Scientist: The site on our target, a Toprim domain-containing protein from a Candidatus Bathyarchaeota archaeon, mixes acidic and greasy side chains along its helices. How does a nanobody satisfy both kinds at once?

The target sequence is MSLQERLESLMHLLELLAEESDKGLPIIVEGRRDEEALRKLGIRGSVVLSKNFGRSLVDVVDYVQRLGDEAIILVDFDRRGQEWAMNLARNLESAGVTANLQFWREFMHVAGRWVKDVEGIPSFIETLKRKVNRF

The starting nanobody is EVQLVESGGGLVQPGGSLRLSCAASGRTSGIYGTGWFRQAPGKGRELVASIYRRINITYYPDSVEGRFTISRDNAKRMVYLQMNSLRAEDTAVYYCAAKSSRSLSGYTVYWGQGTQVTVSS

Co-folded model of the target and the binder:
């Protein structure tokens, strides 16, 4: 996959994510800086912080369950984030909340070699814009 | 199917301004990004501005930055290109292009037929 193809895929993923967020699907990220990155990019819907609670996985799941019956998981892209994503997904499904991992997998495929988390996405976009045709 | 219609081209003196419009019709719900391109005779097609439907990202090449501004009106299904401080080298056919998709894989690009911009004394 070329850098041009990566930039296109990344913009497309962000637009689809923004669309789902506008429909009311909450996005679960790890920390406040991840949320700040999403807001900078124009994401307007509910964001749930999974690591800022100082609380158990059950607390996160209970909160998400009150928001609706589906949530988008967008945690870190490294091995530790993969373990967290799987654990969170299992617990959400057990509570009747559909765990949407598709965006997480696609962002990791497109950007995971360069960024470890959502916080890093805005600066990666700026890097790509300097190097490639931007449409 | 998506149709794009450009308007607002014409003849203008150096230093002048024009505003191009791109009207989208048809199955427009999947459009997530729009760009303006230009093509001068004997040259390739060059991106001069792009904007996305929801995310806060725009783009301009150095040749037009500070002079051209892209904007959108999603309710009217319109994208605009305000061109100021026009120069002879801005003379080209200007095309609107839209990226459309409803999935995480693949997209289609639709093109308008273009509008001529001529900057001449």
């Amino acid at each position: 996959m070329s850098l041009q193809e990566r930039l296109e895929s990344l913009m497309h993923l962000l637009e689809l994510l923004a669309e789902e967020s506008d429909k009311g699907l909450p996005i679960i990220v790890e920390g406040r800086r991840d949320e700040e990155a999403l807001r900078k990019l124009g994401i307007r819907g509910s964001v749930v912080l999974s690591k800022n609670f100082g609380r158990s996985l059950v607390d996160v799941v209970d909160y998400v369950q009150r928001l609706g019956d589906e949530a988008i998981i967008l945690v870190d892209f490294d091995r530790r984030g993969q373990e967290w994503a799987m654990n969170l997904a299992r617990n959400l499904e057990s509570a009747g909340v559909t765990a949407n991992l598709q965006f997480w997998r696609e962002f990791m495929h497109v950007a995971g070699r360069w960024v470890k988390d959502v916080e890093g996405i805005p600066s990666f976009i700026e890097t790509l814009k300097r190097k490639v045709n931007r449409f | 199917e998506v149709q794009l219609v450009e308007s607002g081209g014409g003849l203008v003196q150096p230093g002048g301004s024009l505003r191009l419009s791109c009207a989208a019709s048809g199955r427009t719900s999947g459009i997530y990004g729009t760009g303006w391109f230009r093509q001068a005779p004997g040259k390739g097609r060059e991106l001069v501005a792009s904007i996305y439907r929801r995310i806060n990202i725009t783009y301009y090449p150095d040749s037009v930055e500070g002079r051209f501004t892209i904007s959108r009106d999603n309710a009217k299904r319109m994208v605009y290109l305000q061109m100021n401080s026009l120069r002879a080298e801005d003379t080209a056919v200007y095309y609107c292009a839209a990226k459309s998709s409803r999935s995480l894989s693949g997209y289609t690009v639709y093109w308008g037929q273009g509008t001529q911009v001529t900057v001449s004394s």

Colleague: We can examine that swap by swap, numbering each chain sequentially rather than by an antibody scheme. The structures and binding outcomes are all predictions, with no experimental measurements behind them. The baseline is the best design so far, and every variant is built on it and compared with it.

Scientist: In the binder's CDR2 loop, I55 rests against the target's M11, L14 and E15. How does I55→L alter recognition?

Colleague: Predicted recognition worsens sharply. Leucine keeps target L14 and E15 but loses M11. The two side chains are equally large, so the position of the branch probably matters.

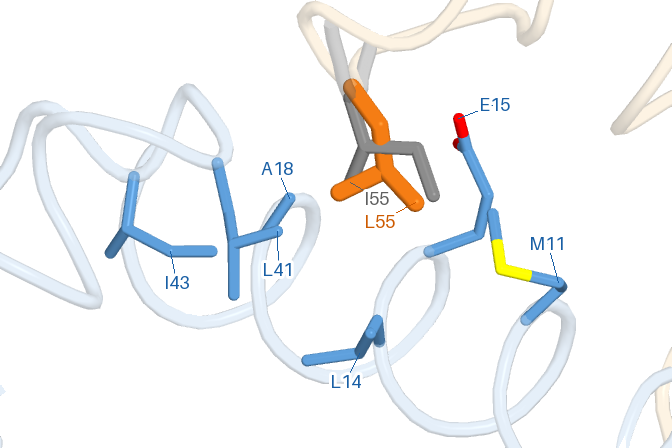
I55→L near target M11, L14 and E15, with the old side chain gray, the new one orange and target residues blue. Each close-up shows one of several predicted models, with close polar atoms joined by dashes; the text goes by what most predictions agree on, which may be fewer bonds.

Scientist: Binder N56 makes a backbone hydrogen bond with target L41, while L104 in CDR3 sits against target L13, L16, Q102 and F103. If the baseline acquires N56→H and L104→I, which way would binding move?

Colleague: Downward, the prediction says. Both keep their partners, with histidine adding target G42 and isoleucine adding H12 and E106, but binder R54 loses its salt bridge to target E19. Either swap could be responsible.

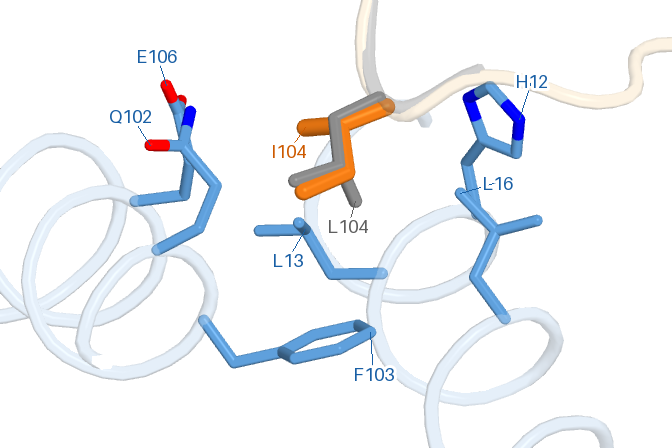
L104→I among target L13, L16, Q102 and F103.

Scientist: In CDR2, R54 forms salt bridges with target E15, E19 and D22. Does R54→T help or hurt, paired with N56→M beside target L41?

Colleague: The pair is predicted to hurt badly, and no reliable bound arrangement emerges. Removing a positive charge from an acidic patch might contribute, but the two swaps can't be separated.

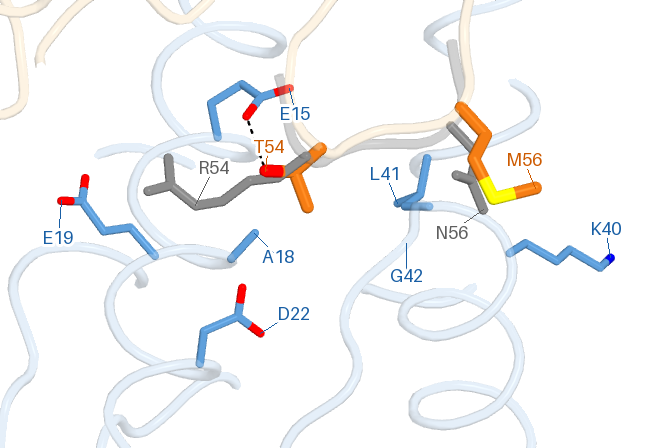
R54→T and N56→M with target E15, E19, D22 and L41.

Scientist: Y107 in CDR3 leans on target E8. What does Y107→P do to recognition?

Colleague: Modelled recognition worsens. Proline still touches target E8, but the binder's S101 loses its hydrogen bond to target H12, and L104 loses target Q102. Trading the aromatic ring for a backbone constraint may unsettle the loop.

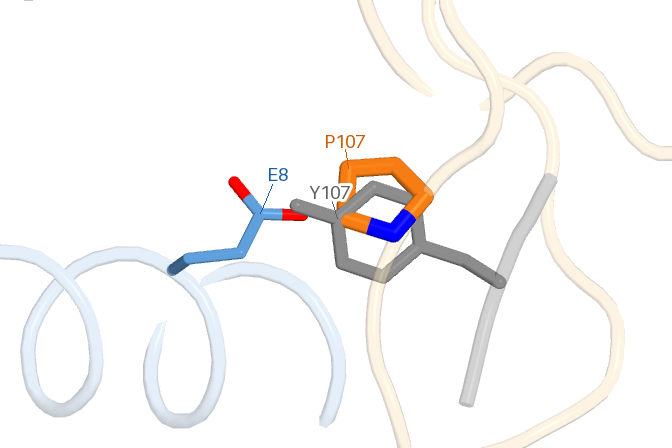
Y107→P beside target E8.

Scientist: Suppose binder N56, against target L41, changes alone through N56→W. Where would binding go?

Colleague: Most likely down, by the prediction. The backbone bond survives, tryptophan reaches target G42, and binder Y59 gains a hydrogen bond to target N133. Those contacts don't explain the decline.

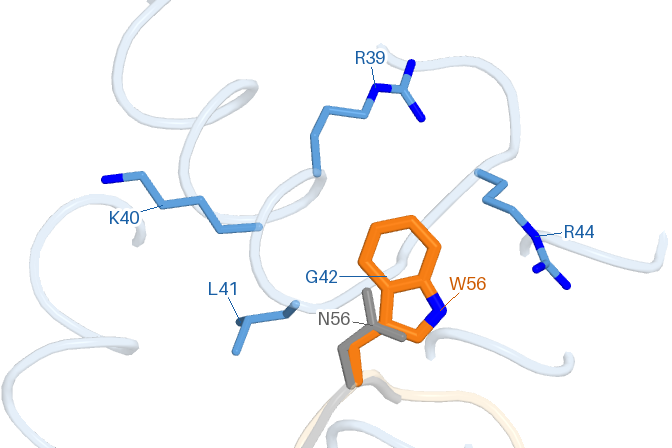
N56→W near target K40, L41 and G42.

Scientist: Y52 in CDR2 lies across target M11 and E15. Is Y52→K a help or a hindrance?

Colleague: A severe hindrance in the model, which finds no convincing way to dock it. Lysine could in principle pair with glutamate, but it probably can't replace the ring's broad packing surface.

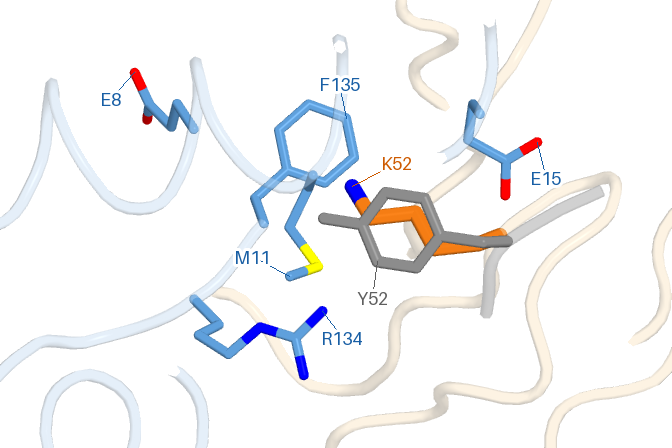
Y52→K with target E8, M11 and E15.

Scientist: I57, also in CDR2, touches target M11 and I125. How does recognition respond to I57→T?

Colleague: It is predicted to get far worse. Threonine keeps target M11 and hydrogen-bonds to K129, but lets go of I125. A new polar bond seems poor payment for lost hydrophobic contact.

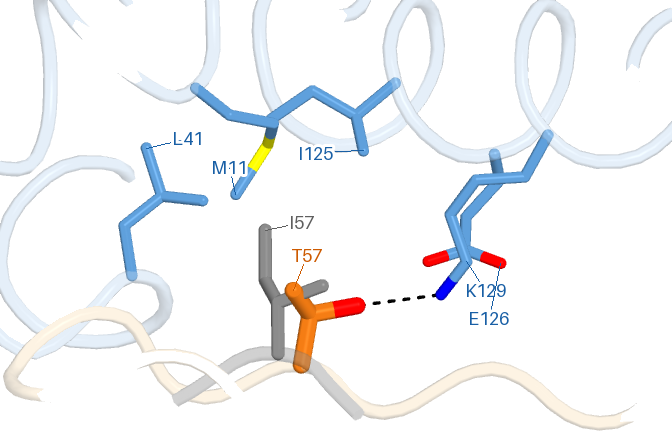
I57→T near target M11, I125 and K129.

Scientist: Back at binder I55, against target M11, L14 and E15, which direction would I55→F take binding?

Colleague: Steeply downward, as computed. Phenylalanine keeps target M11 and L14 and reaches L41, but binder positions 53, 54 and 55 all lose their backbone bonds to target E15. The ring apparently displaces the loop. As with leucine, being hydrophobic isn't enough without the shape.

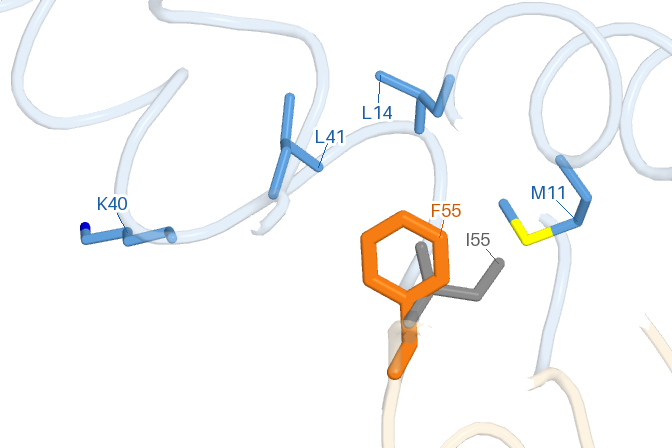
I55→F near target M11, L14 and L41, with the old binder laid onto the new pose.

Scientist: Binder R54 bridges to target E15, E19 and D22, and S105 in CDR3 only grazes target H12. Do R54→L and S105→R together help or hurt?

Colleague: Neither, in the prediction, so the baseline stands. Leucine gives up the salt bridges but keeps the packing and the backbone bond to target E15, while R105 finds no lasting partner. Binder R53 picks up target E19, which may compensate.

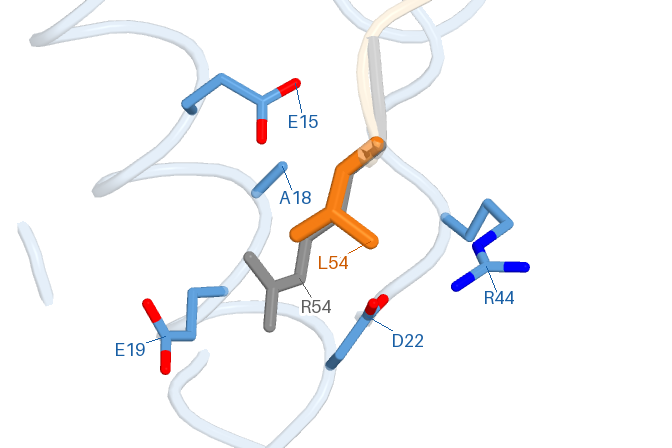
R54→L with target E15, A18, E19 and D22.

Scientist: Binder R53 and S103 make backbone-mediated hydrogen bonds to target E15 and H12, respectively. How is recognition affected by R53→K with S103→G?

Colleague: Computed recognition declines. Glycine keeps its bond and lysine forms a salt bridge with target E15, but the backbone bonds from binder 53 and 54 to that glutamate disappear. Glycine might loosen CDR3, though this variant can't apportion blame.

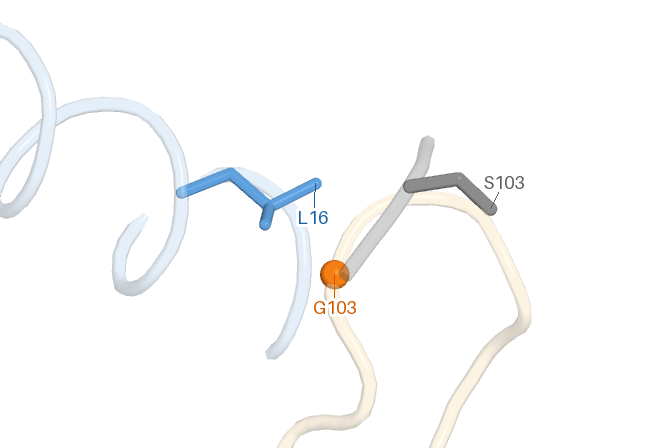
S103→G near target L16.

Scientist: Imagine Y52→I where the binder's tyrosine covers target M11 and E15. Would binding rise or fall?

Colleague: It is expected to fall a long way, again without a dependable docked structure. With charged and aliphatic replacements both faring poorly, the flat ring looks important.

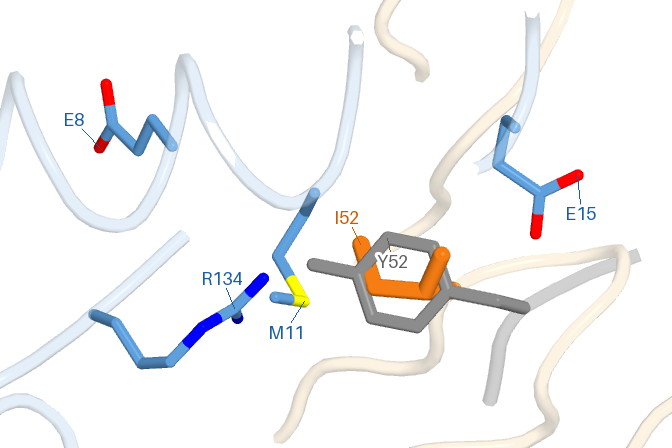
Y52→I with target E8, M11 and E15.

Scientist: Y32 in CDR1 hydrogen-bonds to target E8 and touches H12 and E15. Does Y32→L help or hurt alongside L104→M, in the target's L13, L16, Q102 and F103 patch?

Colleague: Predicted binding is about level, so neither is kept. Leucine holds target H12 and E15, and methionine adds E106, while binder positions 32 and 99 both release target E8. Those links may be dispensable, or the changes may cancel.

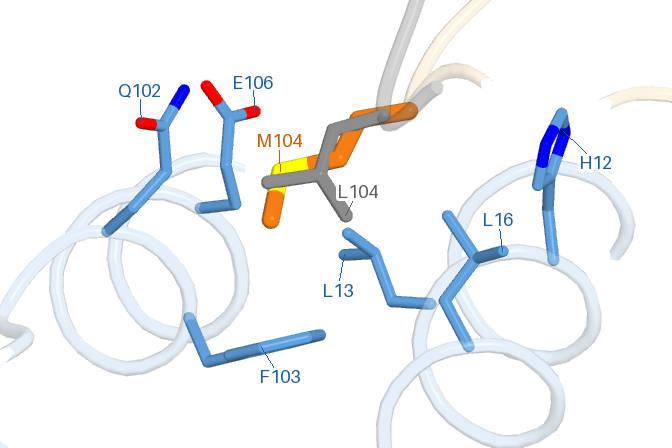
L104→M among target L13, L16, F103 and E106.

Scientist: What about recognition with R53→K alone, where the binder's backbone bonds to target E15?

Colleague: It is essentially unchanged in the model, and arginine stays. The bond persists, as suits a backbone contact. That suggests the earlier paired loss came from S103→G or from the combination.

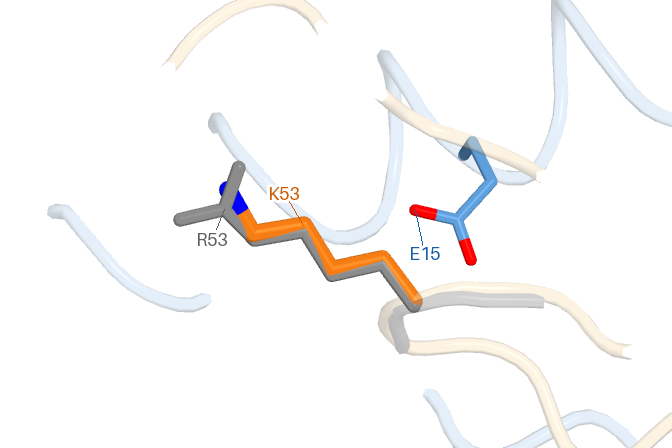
R53→K beside target E15.

Scientist: Binder Y32 contacts target E8, H12 and E15, and S105 brushes H12. With Y32→F and S105→T, which way would binding move?

Colleague: Upward, according to the prediction, and both swaps enter the baseline. Phenylalanine stays on target H12 and E15 without the bond to E8. Binder T105 and L104 gain target E106, and Y107 gains H12, although L104 leaves target L16 and K99 leaves E8. Better CDR3 packing may explain it, but neither swap earns the credit alone.

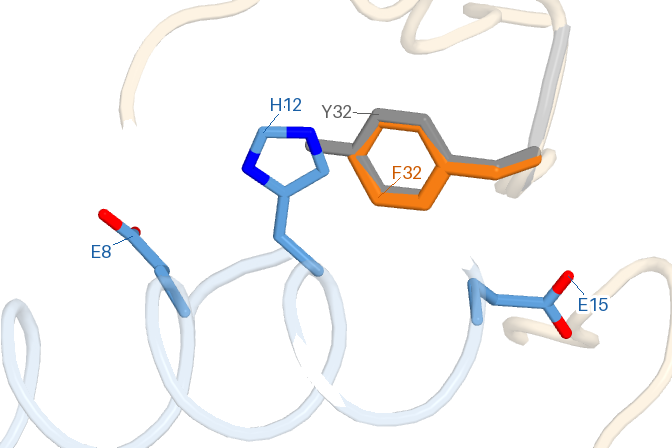
Y32→F near target E8, H12 and E15.

Scientist: Binder Y107 now rests on target H12. Would Y107→D help or hurt?

Colleague: It hurts greatly in the model. Aspartate scarcely reaches target H12, and binder L104 loses target L13, F103 and E106, though K99 regains its salt bridge to E8. As the proline variant hints, the tyrosine may brace CDR3.

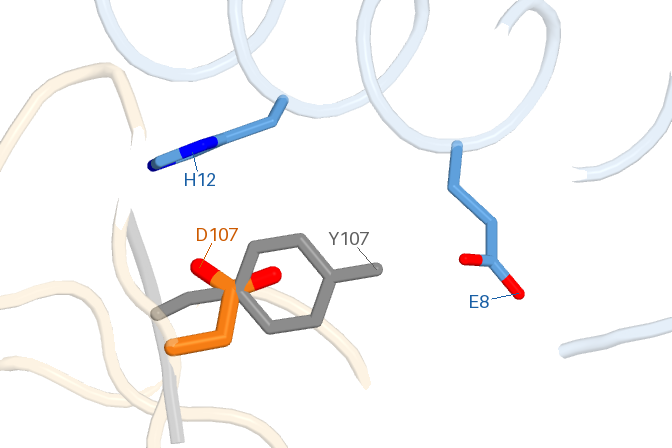
Y107→D near target E8 and H12.

Scientist: Binder L104 currently touches target L13, Q102, F103 and E106. How does L104→F change recognition?

Colleague: Predicted recognition weakens. The ring keeps those partners and adds target L16, but binder S101 and Y107 stop packing against target H12, and T105 leaves E106. The extra bulk plausibly pushes its neighbours away.

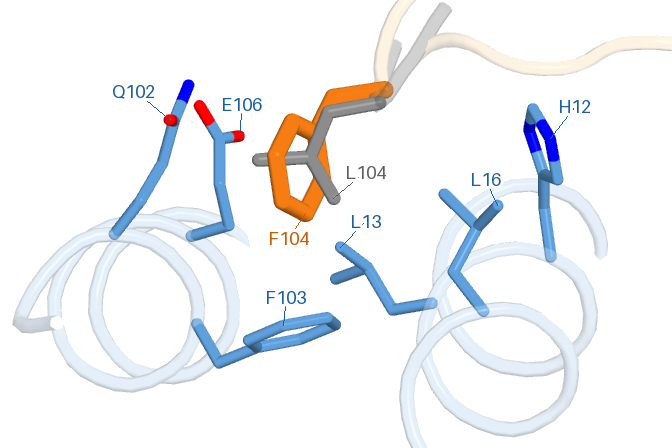
L104→F among target L13, L16, F103 and E106.

Scientist: V109 in CDR3 has no consistent contact with the target. If the baseline takes V109→E, where would binding head?

Colleague: Upward, as modelled, and the swap joins the baseline. Glutamate forms a salt bridge with target R134, while the binder's framework residues R45 and L47 gain backbone bonds to target N133. Securing the target's tail seems to outweigh the like charge of its nearby E8.

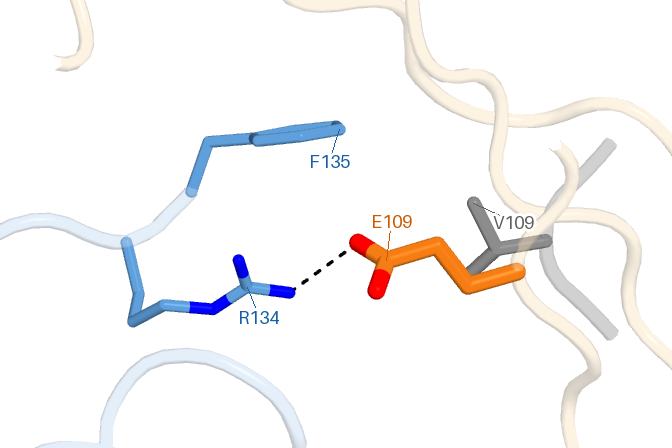
V109→E near target R134 and F135.

Scientist: T58 in CDR2 has a backbone bond to target K129, and binder Y107 lies against target H12. Do T58→A and Y107→N help or hurt?

Colleague: Together they are predicted to hurt severely. Both new residues hardly touch those partners, and binder R54 loses its salt bridges to target E15 and E19. This fits the other losses on removing Y107, but T58→A may contribute too.

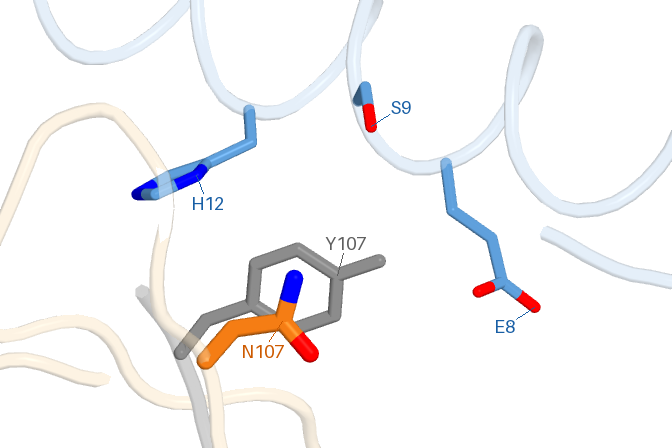
Y107→N near target E8, S9 and H12.

Scientist: Which design comes out best overall?

Colleague: The one carrying Y32→F, S105→T and V109→E, which is predicted to bind far better than the start, with a confidently modelled interface.

Its sequence is EVQLVESGGGLVQPGGSLRLSCAASGRTSGIFGTGWFRQAPGKGRELVASIYRRINITYYPDSVEGRFTISRDNAKRMVYLQMNSLRAEDTAVYYCAAKSSRSLTGYTEYWGQGTQVTVSS

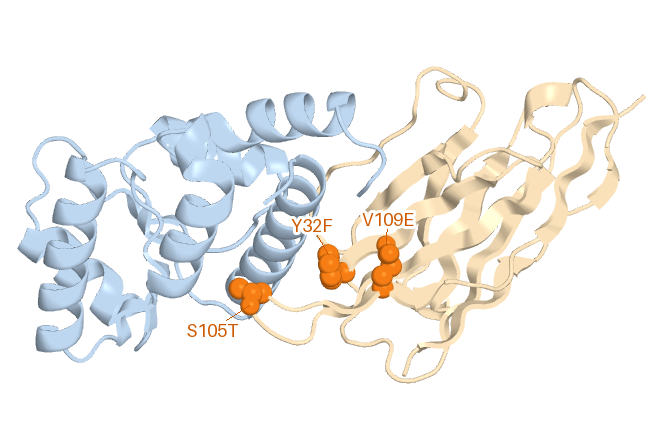
The whole final complex, with the target pale blue, the binder pale orange and side chains that differ from the start as orange spheres.

Scientist: So what does this target want from a binder?

Colleague: The predictions favor a closely fitted CDR2, with tyrosine at 52 and isoleucines at 55 and 57 around target M11, and backbone bonds from 53 through 55 to target E15. Binder 53 accepts lysine or arginine. R54 suits the target's acidic patch, although leucine passes in one pairing.

In CDR3, they favor leucine at 104 against target L13 and F103, tyrosine at 107 against H12, and glutamate at 109 facing R134, while binder F37 and L47 cradle target F135. Phenylalanine at 32 and threonine at 105 are favored as a pair.

They argue against removing the binder's rings at 52 or 107, reshaping 55, making 57 polar, or putting bulky aromatics at 56 or 104. An added contact offers little predicted benefit when it costs the neighbouring residues their fit.